# Fitting a minibinder around a loop tyrosine

A tyrosine, with a broad ring and a hydroxyl that can hydrogen-bond, sits in a loop of the target, a DUF1877 family protein from Leptospira.

Target sequence: MQTPFNIYFHPNELEGTAYIEFLPGNYLGKCWNENSIFLDENTFSIFEDVFEEIIESYDHYAFQELSESKFDVLLQSLGIRLEEIRNDSLFSKSGKTLSLPEKELIQKEIQSNKEGAIEVLERFTLWIQELKKQNIALSILGI

Starting 64-residue minibinder: MKKITPEEYILTHAALRSALLAAGDEFKKNPGDPKLQEELRRVKAELRKFLREHKELKKYVRRS

The two are predicted to dock like this:
């Protein structure tokens, strides 16, 4: 069965609360914001380790912020992940915080829907590039 | 520490995540409510403790 990889641009598309919200700017006490994008946990797992390496004490279940000064390293790391997927060389230059079982699981999911993984990662990267142009921080609102 | 089977781990993990998602849903509807904030902290701490106590079984669940 092919794994779906989804990115949502409106909170009214969401079913439940198991989504990571990416909110432009600071968290000001409101969730499911209109300007945010959302990934389910399965989709985010394609590149969540990138955030683990960039955000000190990263926590999947926390609300955390990424300063605009980190966008260049984020974009570089996302680009490496995208190249690895395109070239069937996943984790050859990244994934240092992942255990071998975690890597194997992610590899299997991506192999089942390589094109979907590439599309989501490309769309997410473009969205981050737009935030960088606006010079605003990013809030990552975990589950 | 307690030893549990992979099946026990999967079922307990599912139950703890279900409680977390329910508390998270209530919190996200009304994030300023101190009672909802405290309940969310409690269920997150319980799940985190369970994951630490059984980290060798992590491979049996996708999100732990």
């Amino acid at each position: 069965m092919q794994t779906p990889f989804n990115i949502y641009f409106h909170p009214n598309e969401l079913e439940g609360t198991a989504y990571i919200e990416f909110l432009p700017g600071n968290y000001l006490g409101k969730c499911w914001n209109e300007n945010s994008i959302f990934l389910d946990e399965n989709t985010f797992s394609i590149f969540e380790d990138v955030f683990e390496e960039i955000i000190e004490s990263y926590d999947h279940y926390a609300f955390q912020e990424l300063s605009e000064s980190k966008f260049d390293v984020l974009l570089q790391s996302l680009g490496i992940r995208l190249e690895e997927i395109r070239n069937d060389s996943l984790f050859s230059k990244s994934g240092k915080t992942l255990s071998l079982p975690e890597k194997e699981l992610i590899q299997k999911e991506i192999q089942s829907n390589k094109e979907g993984a590439i599309e989501v990662l490309e769309r997410f990267t473009l969205w981050i590039q737009e935030l960088k142009k606006q010079n605003i921080a990013l809030s990552i609102l975990g589950i | 520490m307690k030893k549990i089977t992979p099946e026990e781990y999967i079922l307990t993990h599912a139950a703890l995540r279900s409680a977390l998602l329910a508390a998270g849903d209530e919190f996200k509807k009304n994030p300023g409510d101190p009672k909802l904030q405290e309940e969310l902290r409690r269920v997150k701490a319980e799940l985190r403790k369970f994951l630490r106590e059984h980290k060798e079984l992590k491979k049996y669940v996708r999100r732990s």

All structures and binding outcomes here are computed, not measured. Each trial applies mutations to the working design, the best binder so far. They come in threes, so explanations involving any one mutation are inferences.

## The tyrosine loop and the binder's tail

Upon R41M/R48I/R63F, the complex is predicted to form far more readily. The start has no reliable placement, but now the binder's Met41 rests on target Phe63, and its Ile48 on target Asp59, Tyr61 and Ala62. In the tail, binder Phe63 meets target Glu41 and His60 and makes a backbone hydrogen bond with target Tyr61. Hydrophobic side chains plausibly suit this partly aromatic surface better than arginines, which are costly to bury. This becomes the working design.

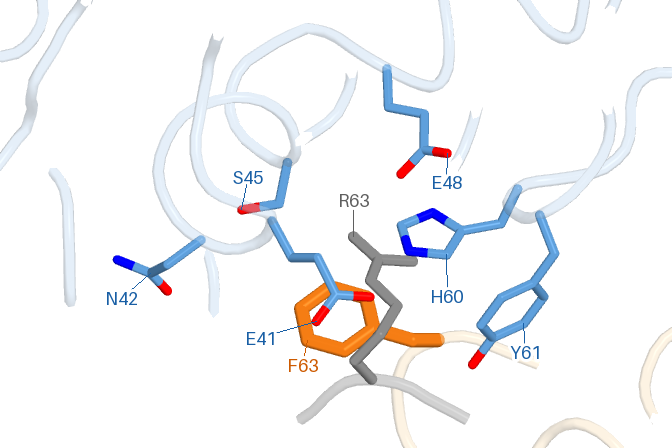
R63F near target Glu41, His60 and Tyr61, with the old side chain gray, the new one orange and target residues blue. Throughout, dashed lines are the polar contacts of just the one model drawn; the text goes by what most predictions agree on, which may be fewer bonds.

If the binder is given R17G/D25Q/F63Y, it is expected to bind far worse. Binder Arg17 had a salt bridge to target Glu41 and a hydrogen bond to target Tyr61, while binder Asp25 only grazed the target. Glycine cannot replace those bonds and may loosen the first helix; no dependable complex emerges.

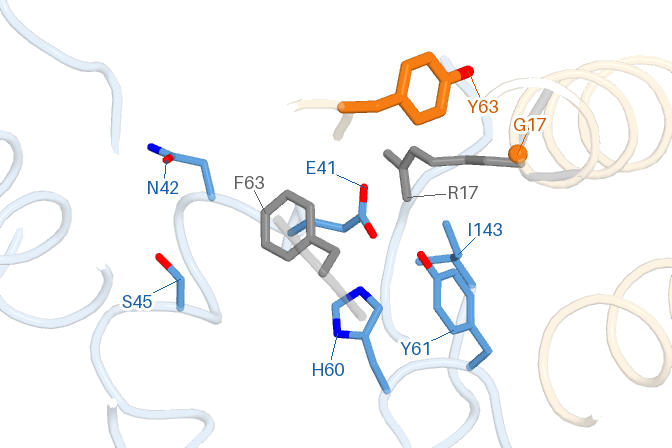
F63Y and R17G near target Glu41, His60 and Tyr61.

## The helices and the cysteine–tryptophan edge

Against the working design, F27M/Q37Y/K44I loses heavily on predicted affinity. Binder Lys44 had hydrogen-bonded to the target backbone at Tyr61, Gly142 and Ile143, which an isoleucine side chain cannot do. That may explain the variant's uncertain placement, though the other two positions also touched the target.

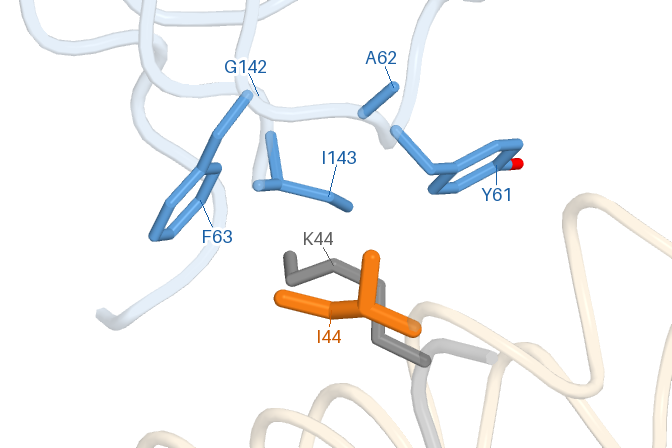
K44I beside target Tyr61, Gly142 and Ile143.

Owing to H13F/F27W/M41I, the modelled complex weakens sharply. Binder Phe27 had leaned on target Cys31, and binder Met41 on target Phe63. A larger ring or branched chain may fit poorly there, but there is no trustworthy structure to check.

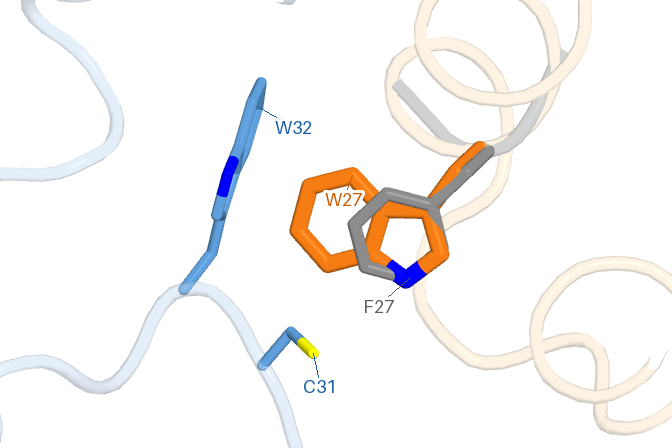
F27W beside target Cys31 and Trp32.

For F27I/Q37V/R52L, predicted affinity is diminished. Binder residue 27 shifts from target Cys31 to Trp32, and binder Val37 lacks glutamine's hydrogen bond to target Tyr27. Binder Lys58 also loses its salt bridge to target Glu52. These losses apparently outweigh new contacts from binder Leu21 to target Thr17 and Ala18.

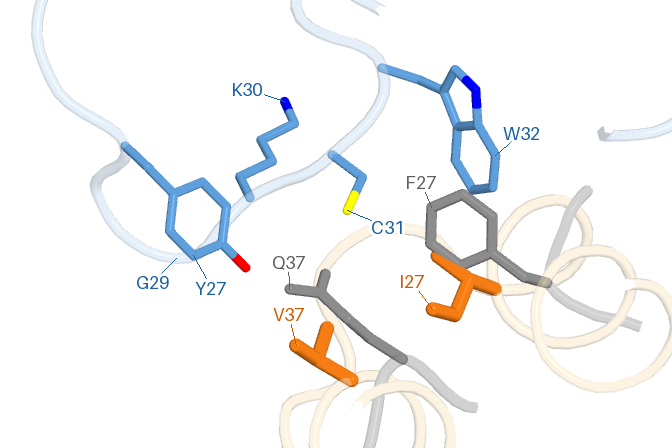
Q37V and F27I near target Tyr27, Cys31 and Trp32.

## The flanks and the central patch

Upon M41V/R62Y/F63L, the complex is predicted to form far less readily. Binder Arg62 had hydrogen-bonded to target Asn42 and Ser45 and paired with target Glu109. Tyrosine lacks the charge for that pairing, and leucine removes the neighbouring ring, so the tail may lose its hold. The binder's position becomes uncertain.

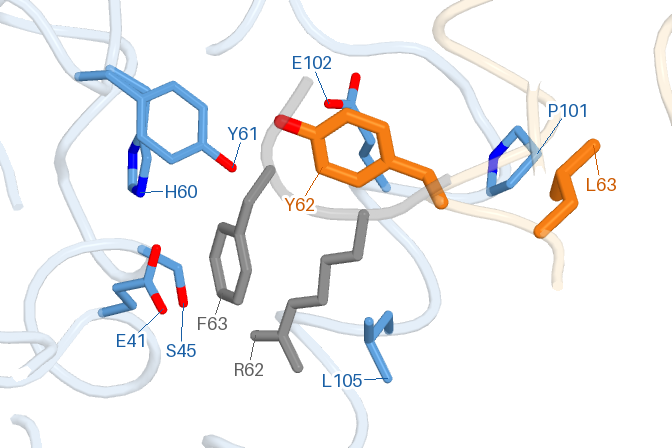
R62Y and F63L near target Ser45, His60 and Leu105.

Given L21F/I48V/R52Q, the binder is expected to bind worse. Its Phe21 reaches target Ala18 and Ile143 more fully than leucine did, but its shorter Val48 loses steady contact with the tyrosine loop. The binder also loses its Met41 packing and Gln37 hydrogen bond, suggesting that gains at the edge do not repay these losses.

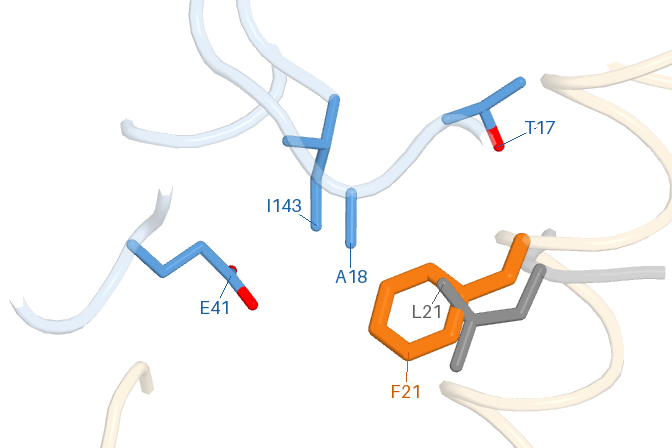
L21F near target Thr17, Ala18 and Ile143.

Against the working design, L20N/L40F/F63I falls far behind on predicted affinity. Binder Leu20 had nestled against target Tyr61 and Ile143, a setting probably ill suited to polar asparagine. The tail also gives up its ring, and no clear docking arrangement remains.

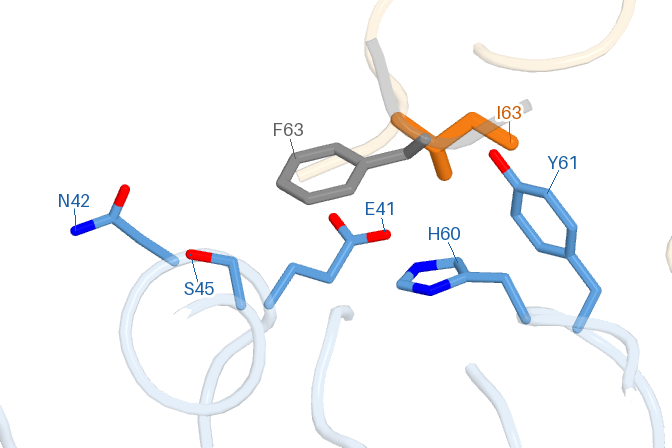
F63I near target Glu41, His60 and Tyr61.

Owing to L51Y/R52K/K58H, the modelled complex weakens greatly. Binder Leu51 had lain against target Tyr61, and binder Lys58 had paired with target Glu52. Tyrosine may crowd the loop, and mostly neutral histidine is a poor salt-bridge partner, though the variant's geometry is unresolved.

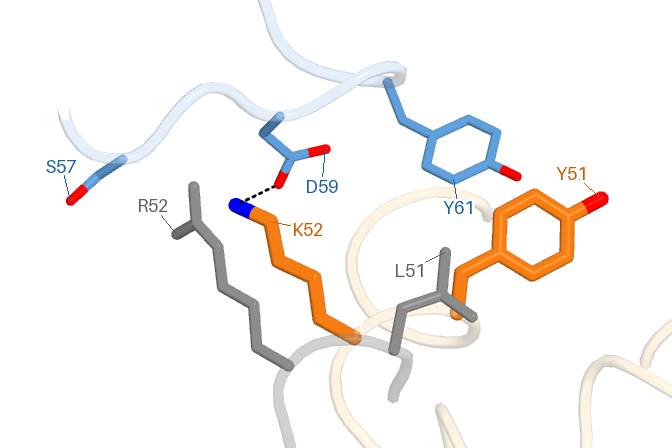
R52K and L51Y near target Ser57, Asp59 and Tyr61.

With M41L/K44W/F63E, predicted affinity is much diminished, and the binder finds no settled position. Tryptophan probably cannot mimic the bonds from binder Lys44 to the target backbone, while the tail's new glutamate may repel target Glu41.

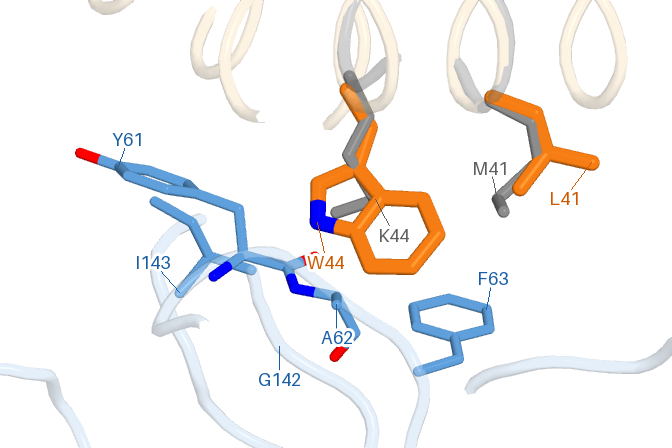
K44W and M41L near target Tyr61, Phe63 and Ile143.

## Polar groups around the aromatic contacts

Upon F27Y/G32D/L51K, the complex is predicted to form far more readily. Binder Tyr27 keeps the ring contact with target Cys31, adds a hydrogen bond to its backbone and reaches target Trp32. Binder Lys51 lies against target Tyr61 as leucine did, but also forms a salt bridge with target Asp59. Binder Asp32 merely brushes target Lys30.

Elsewhere, the binder's His13 and Leu21 settle onto target Tyr61 and Ala18 respectively, and its Lys28 bonds to the backbone of target Gly16. Adding polar bonds while preserving packing is a plausible source of the gain. This becomes the working design.

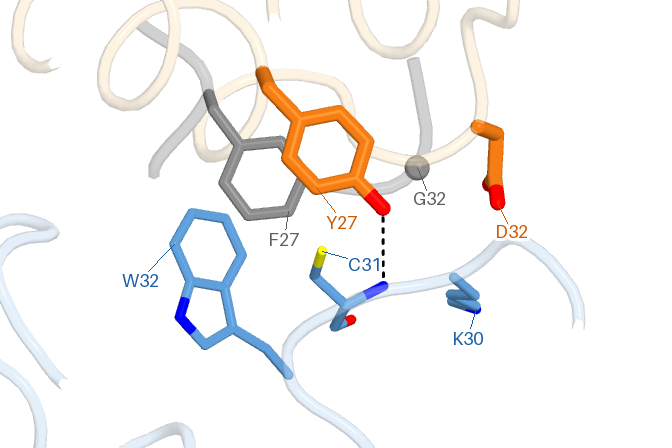
F27Y and G32D near target Lys30, Cys31 and Trp32.

If the binder is given R17N/L21N/I48N, it is expected to bind far worse. Asparagine offers neither the charge that paired with target Glu41 nor the hydrocarbon that covered target Ala18 and the tyrosine loop, which may be why no convincing complex appears.

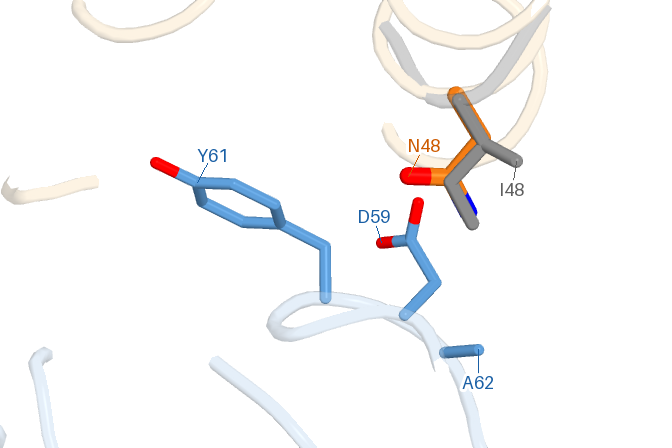
I48N beside target Asp59, Tyr61 and Ala62.

Against the working design, R17S/L21R/K51T loses by a wide margin on predicted affinity. The side chains bridging to target Glu41 and Asp59 are both gone, and placement becomes unreliable. An arginine at binder position 21 seemingly cannot compensate.

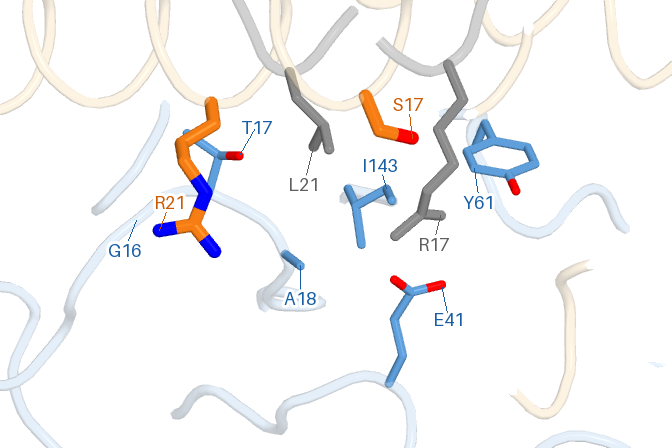
L21R and R17S near target Ala18, Glu41 and Tyr61.

## Side chains surrounding target Tyr61

Owing to H13W/I48K/R62Q, the modelled complex weakens substantially. Binder Trp13 only skims target Tyr61 despite its size, and binder Lys48 holds none of isoleucine's contacts. Binder Gln62 loses arginine's bonds to target Asn42 and Glu109, so both centre and tail appear to loosen.

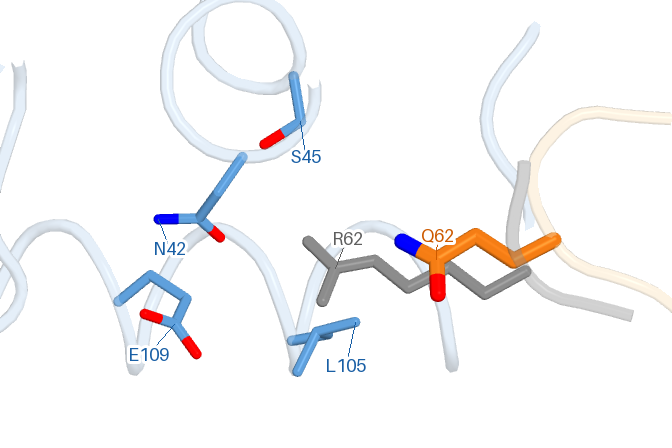
R62Q near target Asn42, Leu105 and Glu109.

For H13N/K44Y/S64W, predicted affinity drops steeply. Binder His13 and Lys44 had both pressed against target Tyr61, which binder Ser64 hardly touched. A rigid tyrosine probably cannot reproduce lysine's bonds to the target backbone, although the structure is too uncertain to confirm this.

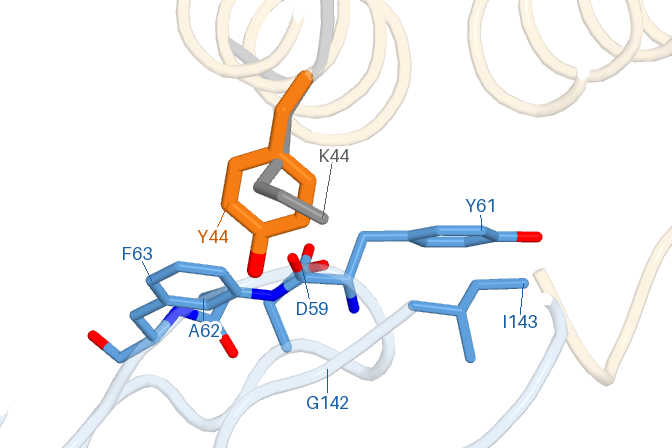
K44Y near target Tyr61, Phe63 and Ile143.

Upon L47Y/I48E/K51R, the complex is predicted to form far less readily. Binder Tyr47 adds a hydrogen bond to target Tyr61, and binder Arg51 preserves the salt bridge. However, the binder's Glu48 scarcely meets the loop, perhaps repelled by target Asp59, and its His13 and Lys44 stop packing against target Tyr61. An extra hydrogen bond need not mean a better interface.

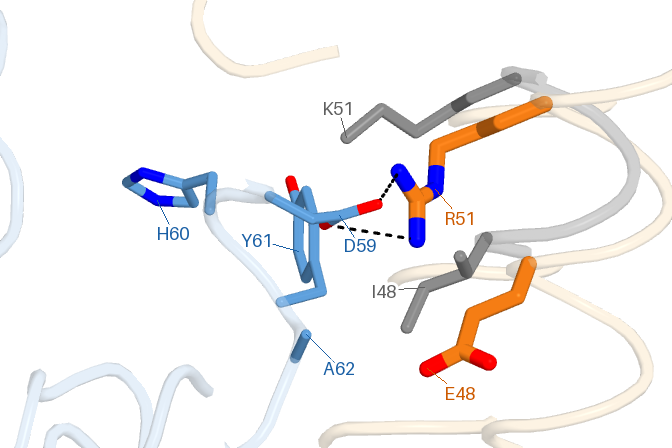
K51R and I48E near target Asp59, Tyr61 and Ala62.

Given L21S/G24I/I48L, the binder is expected to bind far worse, with no well-defined placement. Serine may forfeit packing against target Ala18, isoleucine may crowd target Thr17 and Trp32 where glycine left room, and leucine changes the shape facing the tyrosine loop. The contacts cannot separate these possibilities.

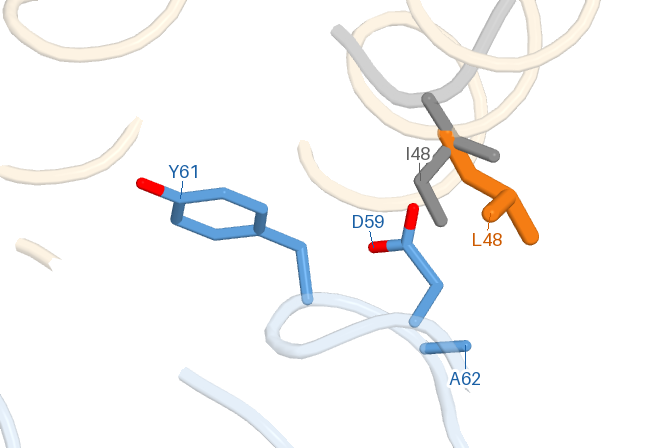
I48L beside target Asp59, Tyr61 and Ala62.

## The whole interface

The best design of the series carries F27Y/G32D/R41M/R48I/L51K/R63F. It has a confidently modelled interface and is predicted to bind far better than the start.

Final sequence: MKKITPEEYILTHAALRSALLAAGDEYKKNPDDPKLQEELMRVKAELIKFKREHKELKKYVRFS

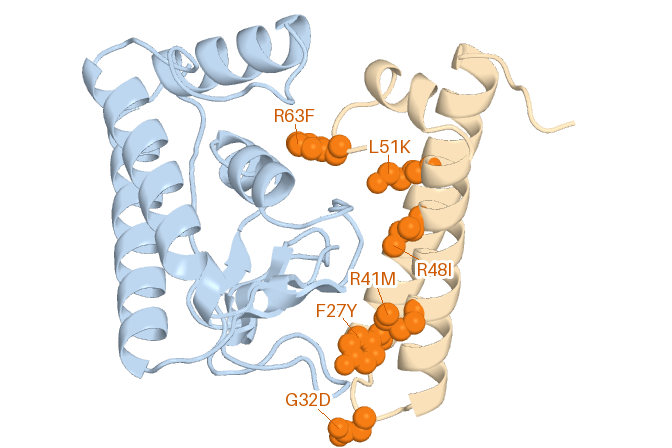
The final complex, with the target pale blue, the binder pale orange and side chains that differ from the start as orange spheres.

The predictions favor surrounding target Tyr61 with the binder's His13 and hydrophobic Leu20, Leu47 and Ile48, with binder Met41 covering target Phe63. Around this core they favor well-placed positive charges: binder Arg17, Lys51 and Arg62 for target Glu41, Asp59 and Glu109 respectively, and binder Lys44 for the target backbone. At the edges they favor aromatic rings, with tyrosine at binder position 27 and phenylalanine at 63.

Although no mutation is tested alone, the predictions argue against removing the charge at binder positions 17, 44 or 62, replacing its Met41 or Phe63, or making its Ile48 smaller, polar, charged or differently branched.